The target is a phage protein.

Target sequence: MELVNVTNGQIEIQQEALSKLKSFQEYKKEMDKLEKDIKKNILEAMENNGIKSFENDVVKISYVEPYTRTTIDTKLVNELGLMHQLSKETQVKSSVKVTWK

Starting minibinder: SKEAIKEVINEMFKAFHEFRKLYEKFAKLMKKALSSSDSESSAAEIDEIDDNMKNDFKKFLKKLKKAQKKLIKLMKQ

Backbone model:
Amino acid sequence: MELVNVTNGQIEIQQEALSKLKSFQEYKKEMDKLEKDIKKNILEAMENNGIKSFENDVVKISYVEPYTRTTIDTKLVNELGLMHQLSKETQVKSSVKVTWK
Amino acid sequence: SKEAIKEVINEMFKAFHEFRKLYEKFAKLMKKALSSSDSESSAAEIDEIDDNMKNDFKKFLKKLKKAQKKLIKLMKQ
Repeated sequence: MELVNVTNGQIEIQQEALSKLKSFQEYKKEMDKLEKDIKKNILEAMENNGIKSFENDVVKISYVEPYTRTTIDTKLVNELGLMHQLSKETQVKSSVKVTWK
Repeated sequence: SKEAIKEVINEMFKAFHEFRKLYEKFAKLMKKALSSSDSESSAAEIDEIDDNMKNDFKKFLKKLKKAQKKLIKLMKQ
């Protein structure tokens, strides 16, 4: 039995290509996870060293100060059965704004 | 120092930028190869794209982890 003929070879090549495309998506997921970790380290470094912005020929990074916004507390709404009557202020945590050039 | 930290951050983001551009290029080439009607030429091209991407990803991952360690060490000074 040949693993690859014109029809079966096309099928096996398509399966291999799909497997490699899945590998590409896994690489992207791993890079996204690493990017999150590195952004957290960069935020800490900027805060600890008083760096508010950073810019070069490839990227501009700005420290975004914490701010407060009002949202609905769904846990409290569940306790009271009344979502439309409740709101709360939430702290939007510090972040970095990355602008690619 | 502040300047050393800025240099490491710059190194990290430049590496990310380069890798993203390369990943998008390879993803585009992979999609084109999967759409090709010439299955033997496409198979060889797909294998080459996969090998190049694996090698480049490993290089960038290692570079970024080294820069991350440098950054953490500098923050402790």

All the structures and binding outcomes here come from computation, and none has been measured.

With F19W+L71F present, the binder's predicted hold on the target stays about the same. The binder's Trp19 rests on the target's Met31, as Phe19 does, and Phe71 covers the same target residues as Leu71: Asn41, Ile42 and Ala45. The larger rings find no new partners, and the starting sequence remains the working design.

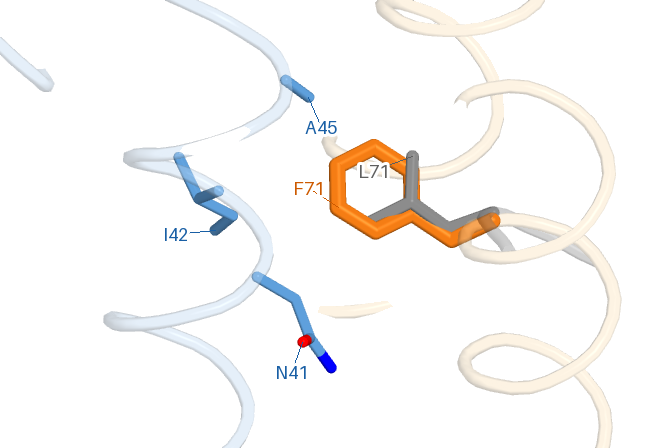
L71F beside the target's Asn41, Ile42 and Ala45, with the old side chain in gray, the new one in orange and target residues in blue. Only one of the repeated predictions is pictured each time, with dashes for its possible hydrogen bonds; the text goes by what most predictions agree on, which may be fewer bonds.

For L71I, the takeaway is that modelled binding holds steady. Unlike leucine, Ile71 keeps no consistent contact with the target's Asn41, Ile42 and Ala45. Losing that packing costs so little that position 71 probably carries little of the interface.

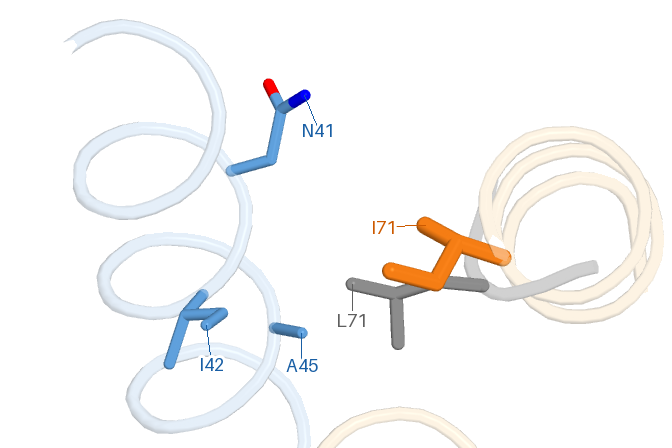
L71I with the target's Asn41, Ile42 and Ala45.

K2L+K14R is predicted to be neutral for binding. Leu2 takes over lysine's packing against the target's Asn49 and Ile51, while Arg14 keeps the positive charge and the salt bridge to the target's Asp57. Both new side chains do the old jobs, and the working design stays as it is.

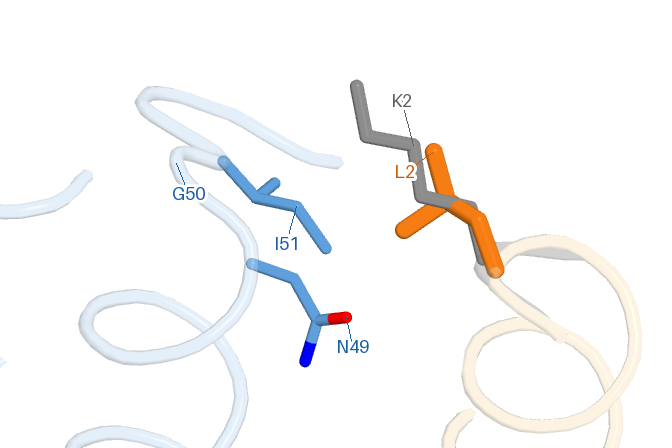
K2L with the target's Asn49, Gly50 and Ile51.

In the F26L mutant, predicted recognition of the target is far better. Phe26, on the binder's first helix, packs against the target's Phe24, whereas the smaller leucine only grazes it. Elsewhere, the binder's Phe60 gains contact with the target's Met31 and Leu34, although the salt bridge from binder Asp47 to target Lys20 is among the contacts lost. Removing a bulky ring may let the helices settle more comfortably against the target. This mutant becomes the working design.

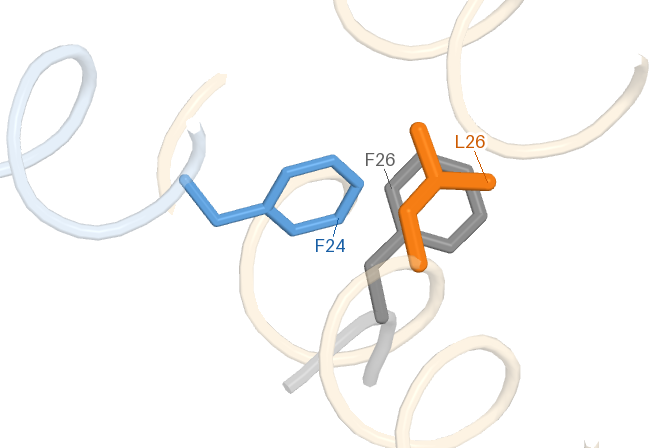
F26L next to the target's Phe24.

Set against the new working design, L34K+D50V is predicted to bind far worse. The binder's Leu34 lies on the target's Ala17 and Leu21, but lysine gives up that hydrophobic patch and just brushes the target's Leu18. On the second helix, Val50 trades aspartate's salt bridge to the target's Lys20 for packing on Lys20, Leu21 and Phe24. Either change could be responsible, since each removes a chemically well-matched pairing.

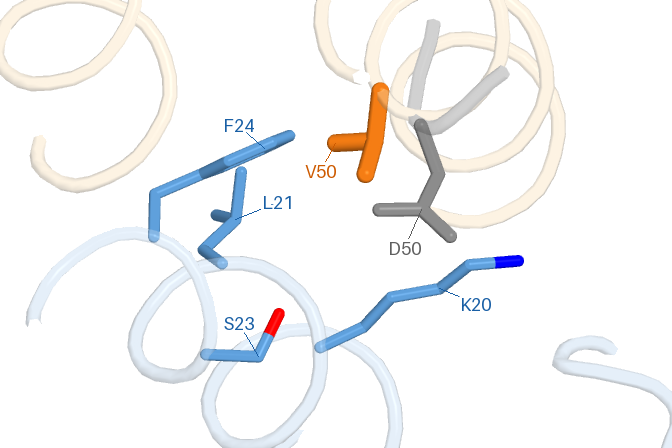
D50V with the target's Lys20, Leu21, Ser23 and Phe24.

When I46M is applied, modelled binding weakens. Isoleucine and methionine both pack on the target's Lys20, while farther away the binder's Met12 loses touch with the target's Ile42. The contacts do not clearly explain the drop, though flexible methionine may fit this spot less snugly than compact isoleucine.

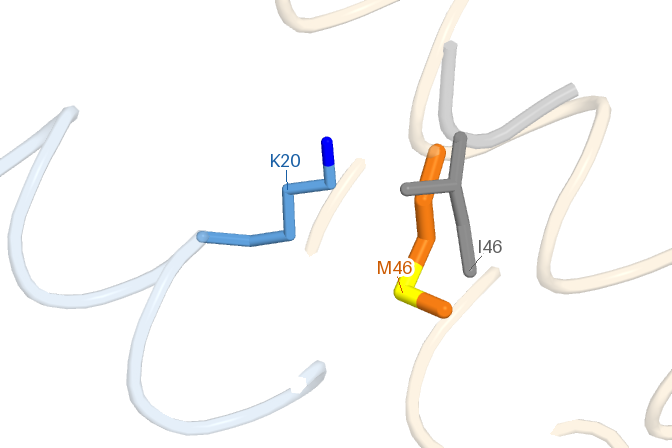
I46M against the target's Lys20.

With A33G in place, the binder's predicted grip loosens greatly. Ala33 has no steady contact with the target, yet the glycine mutant cannot be placed on the target with confidence. The likely cause lies within the binder: alanine favors a helix, while glycine frees the backbone and may destabilize this stretch of the first helix.

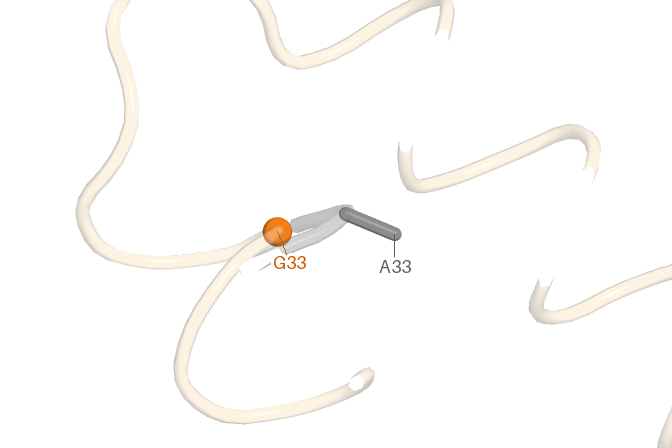
A33G laid onto the working design's pose, with no target residue close enough to draw.

The verdict on M30Q is that computed binding deteriorates sharply. The binder's Met30 packs on the target's Phe24, and with glutamine there is no reliable bound pose to inspect. The side chains are similar in length, so the probable trouble is a polar amide where the aromatic ring needs a greasy partner.

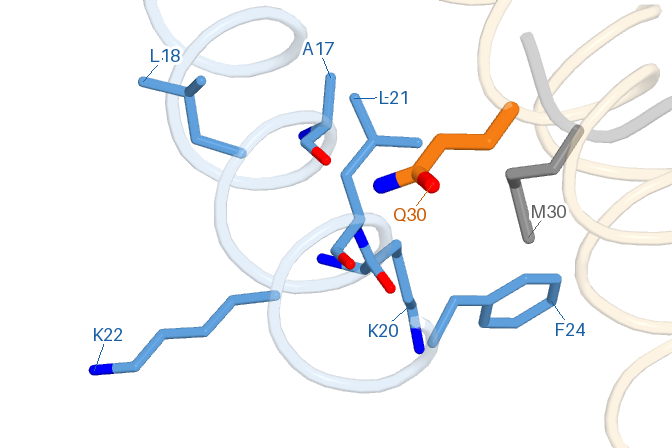
M30Q laid onto the working design's pose, near the target's Ala17, Leu18, Lys20, Leu21, Lys22 and Phe24.

F16W is predicted to be detrimental to binding. The binder's Phe16 sits among the target's Met31, Leu34, Glu35, Ile38 and Trp100. Tryptophan reaches Lys39 there but loses Leu34. The binder's Ile9 also leaves the target's Ile42, and the salt bridge from binder Arg20 to target Glu35 disappears. The larger ring seems to fit poorly enough to disturb its neighbors.

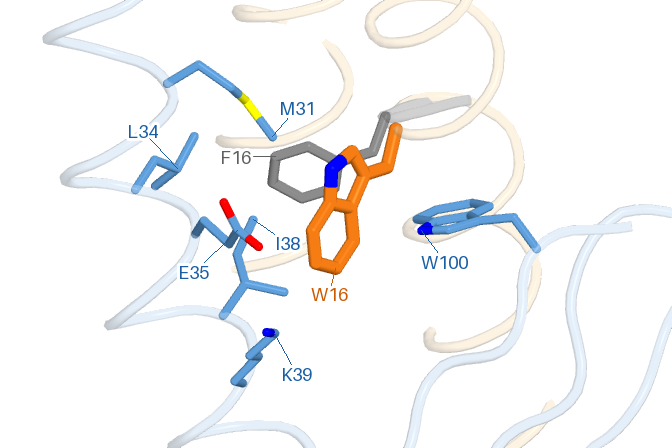
F16W among the target's Met31, Leu34, Glu35, Ile38, Lys39 and Trp100.

With F13A+K14R, modelled recognition of the target improves. Phe13 touches the target's Ile42, Val59, Ile61, Val98 and Trp100, and alanine retains only Val59 and Trp100. Lys14 hardly reaches the target in the working design, but Arg14 forms a salt bridge with its Asp57 and packs on its Val58. The binder's Tyr23 also gains the target's Tyr27 and Met31.

K14R brought no gain alongside K2L, which hints that the smaller residue at 13 matters, but neither change is tested alone. Both are carried into the working design.

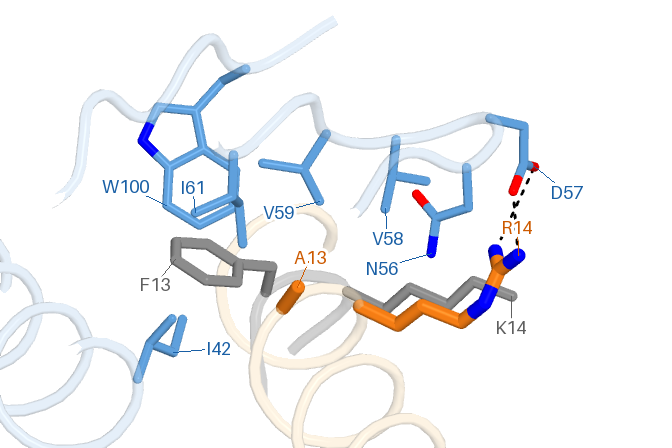
F13A+K14R with the target's Ile42, Asn56, Asp57, Val58, Val59, Ile61 and Trp100.

Compared with this working design, S37K is about equal in predicted binding. Position 37 is in the loop between the binder's helices, and neither serine nor lysine makes lasting contact with the target. The added charge presumably just sits in solvent.

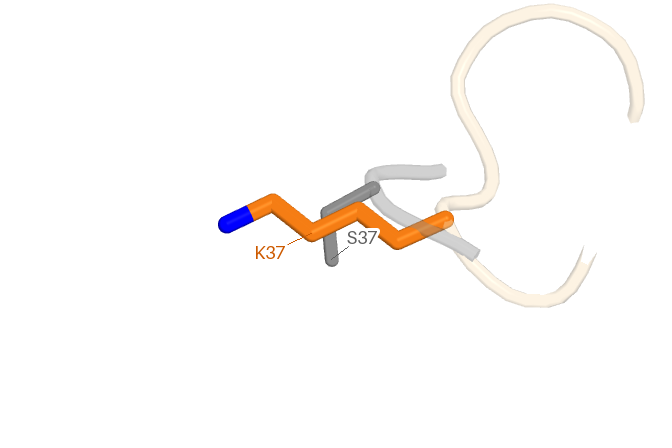
S37K, with no target residue near enough to draw.

Once N10D is applied, binding is expected to strengthen. Like asparagine, Asp10 packs on the target's Phe54 and hydrogen bonds to its Asn56, and the binder's Lys2 now touches the target's Ile51. The contacts hardly account for the gain. A charged carboxylate may accept the hydrogen bond more strongly, or it may steady the helix by pairing with the binder's own Lys6 or Arg14. N10D joins the working design.

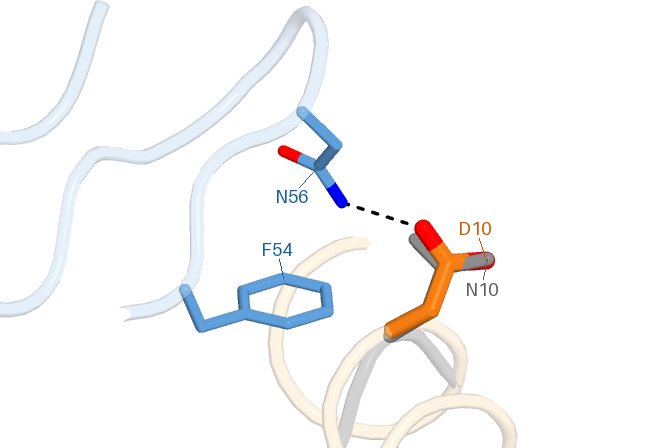
N10D with the target's Phe54 and Asn56.

With D47N present, the predicted hold on the target barely moves. The binder's Asp47 lies close to the target's Glu16, another negative charge, while neutral Asn47 only skims Glu16 and Lys20. Removing a repulsion sounds helpful, but the positive Lys20 nearby may already offset it.

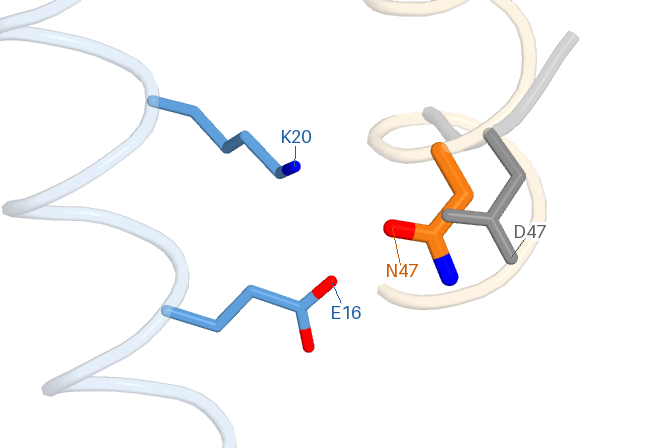
D47N near the target's Glu16 and Lys20.

For A43M, modelled binding again holds steady. Ala43 has no stable target contact in the working design, and the longer methionine reaches the target's Ile13, Glu16 and Ala17. Meanwhile, the binder's Tyr23 loses its hydrogen bond to the backbone of the target's Phe24 and its packing on Tyr27. Gains at the edge may be cancelled by losses nearer the center, and the change is not kept.

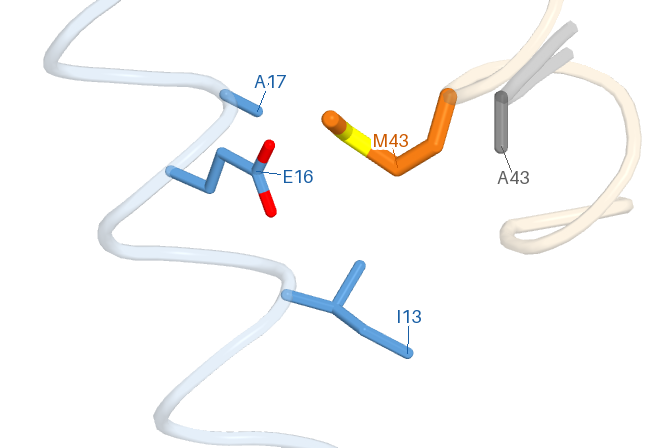
A43M with the target's Ile13, Glu16 and Ala17.

A13P+F16N is predicted to be severely detrimental, leaving no trustworthy bound pose. Ala13 rests on the target's Val59 and Trp100, and Phe16 on its Met31, Glu35, Ile38 and Trp100. Proline in mid-helix breaks the backbone's hydrogen bonding, while asparagine puts a small polar group in a largely hydrophobic site. Either could be enough.

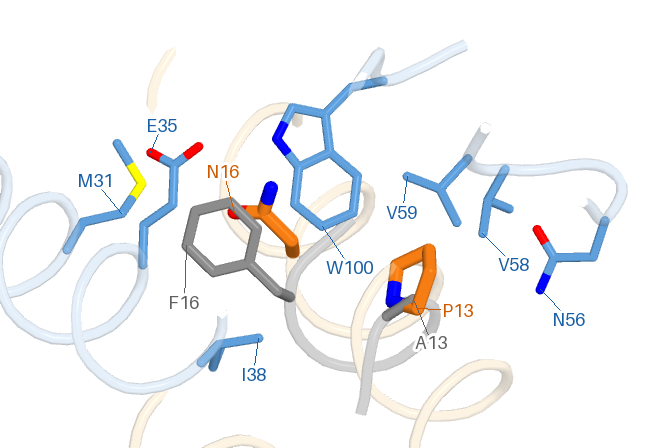
A13P+F16N laid onto the working design's pose, with the target's Met31, Glu35, Ile38, Asn56, Val58, Val59 and Trp100.

In the F16Y+M75I mutant, computed recognition is far poorer. Tyr16 gains a hydrogen bond to the target's Glu35 but loses phenylalanine's packing on Ile38. Near the binder's C-terminus, Ile75 keeps methionine's contacts with the target's Glu44 and Ala45 but not Asn48. The binder's Phe57 and Leu61 both come off the target's Leu34. Given the F16W result, a poor fit at 16 is a reasonable suspect, though M75I may contribute.

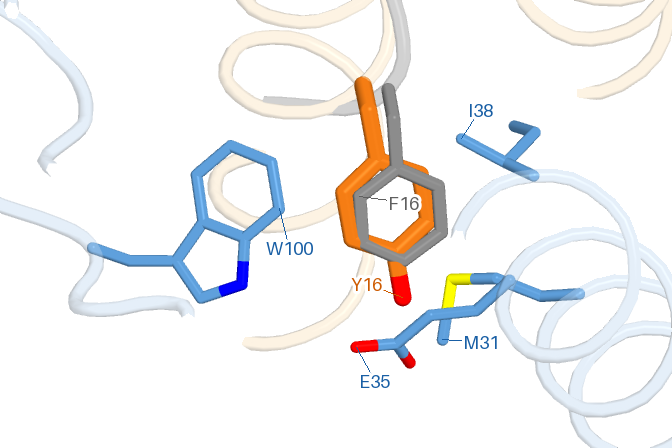
F16Y with the target's Met31, Glu35, Ile38 and Trp100.

Measured against the working design in the model, H17S binds about equally well. His17 packs on the target's Val58 and Trp100, and the small serine keeps only Val58. The histidine's contact with Trp100 appears dispensable, perhaps because the binder's Ala13 and Phe16 already cover that ring.

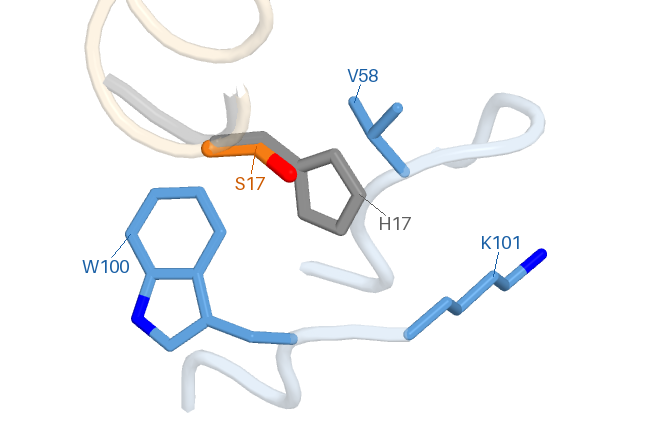
H17S near the target's Val58, Trp100 and Lys101.

When M75L is applied, predicted binding persists essentially unchanged. Of methionine's target partners, Glu44, Ala45 and Asn48, leucine keeps just Glu44, while the binder's Ile5 picks up Ala45. This tolerance adds to the suspicion that Tyr16 hurt the F16Y+M75I mutant, although leucine and isoleucine need not behave alike.

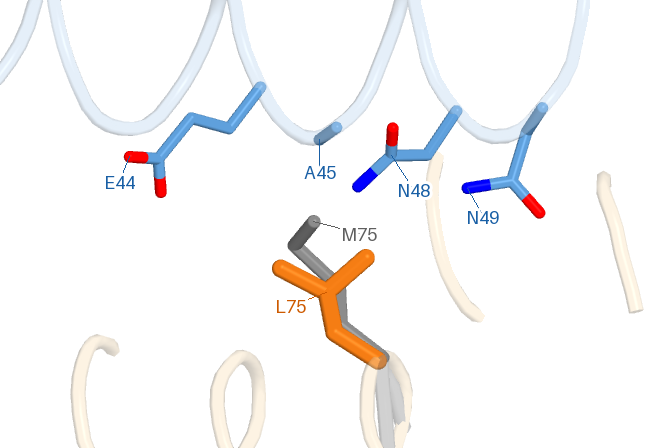
M75L with the target's Glu44, Ala45, Asn48 and Asn49.

With L26I in place, the binder's predicted hold loosens. Both isomers pack on the target's Phe24 in this background, but with isoleucine the binder's Ala13 loses the target's Trp100 and its Met12 loses the target's Asn41. Isoleucine branches closer to the backbone and may shift how the helix sits. Since phenylalanine also fares worse than leucine here, shape seems to matter more than hydrophobicity alone.

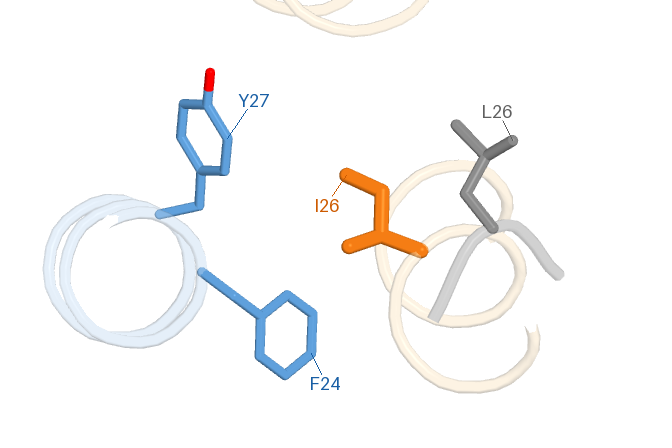
L26I with the target's Phe24 and Tyr27.

The best design overall carries N10D+F13A+K14R+F26L. It is predicted to bind far better than the starting minibinder, with a confidently modelled interface.

Final sequence: SKEAIKEVIDEMARAFHEFRKLYEKLAKLMKKALSSSDSESSAAEIDEIDDNMKNDFKKFLKKLKKAQKKLIKLMKQ

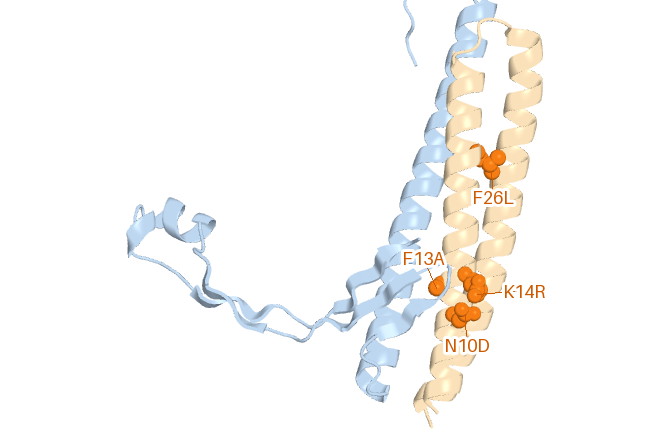
The whole final complex, with the target in pale blue, the binder in pale orange and the side chains that differ from the start as orange spheres.

The predictions favor a binder that covers the target's hydrophobic surface with side chains of the right shape, which are often not the largest. Around the target's Phe24, that means leucine at binder position 26 and nonpolar methionine at 30. Against the target's Met31, Ile38 and Trp100, phenylalanine at 16 does better than any replacement tried. Isoleucine is preferred to methionine at 46, beside the target's Lys20.

Along the target's Phe54 to Val59 stretch, the predictions favor aspartate at binder position 10, hydrogen bonded to Asn56, and the pairing of a small alanine at 13 with an arginine at 14 that reaches Asp57. The binder's Leu34, on the target's Ala17 and Leu21, and its Asp50, paired with the target's Lys20, are both worth keeping, though they are only tested together.

Binder positions 2, 17, 19, 37, 43, 47, 71 and 75 each accept a replacement with little predicted effect. The changes to avoid are glycine or proline within the first helix, polar groups in hydrophobic sites and extra bulk at 16 or 26. An added contact is not enough by itself: in these models, what appears to count is how well the whole binder sits on the target.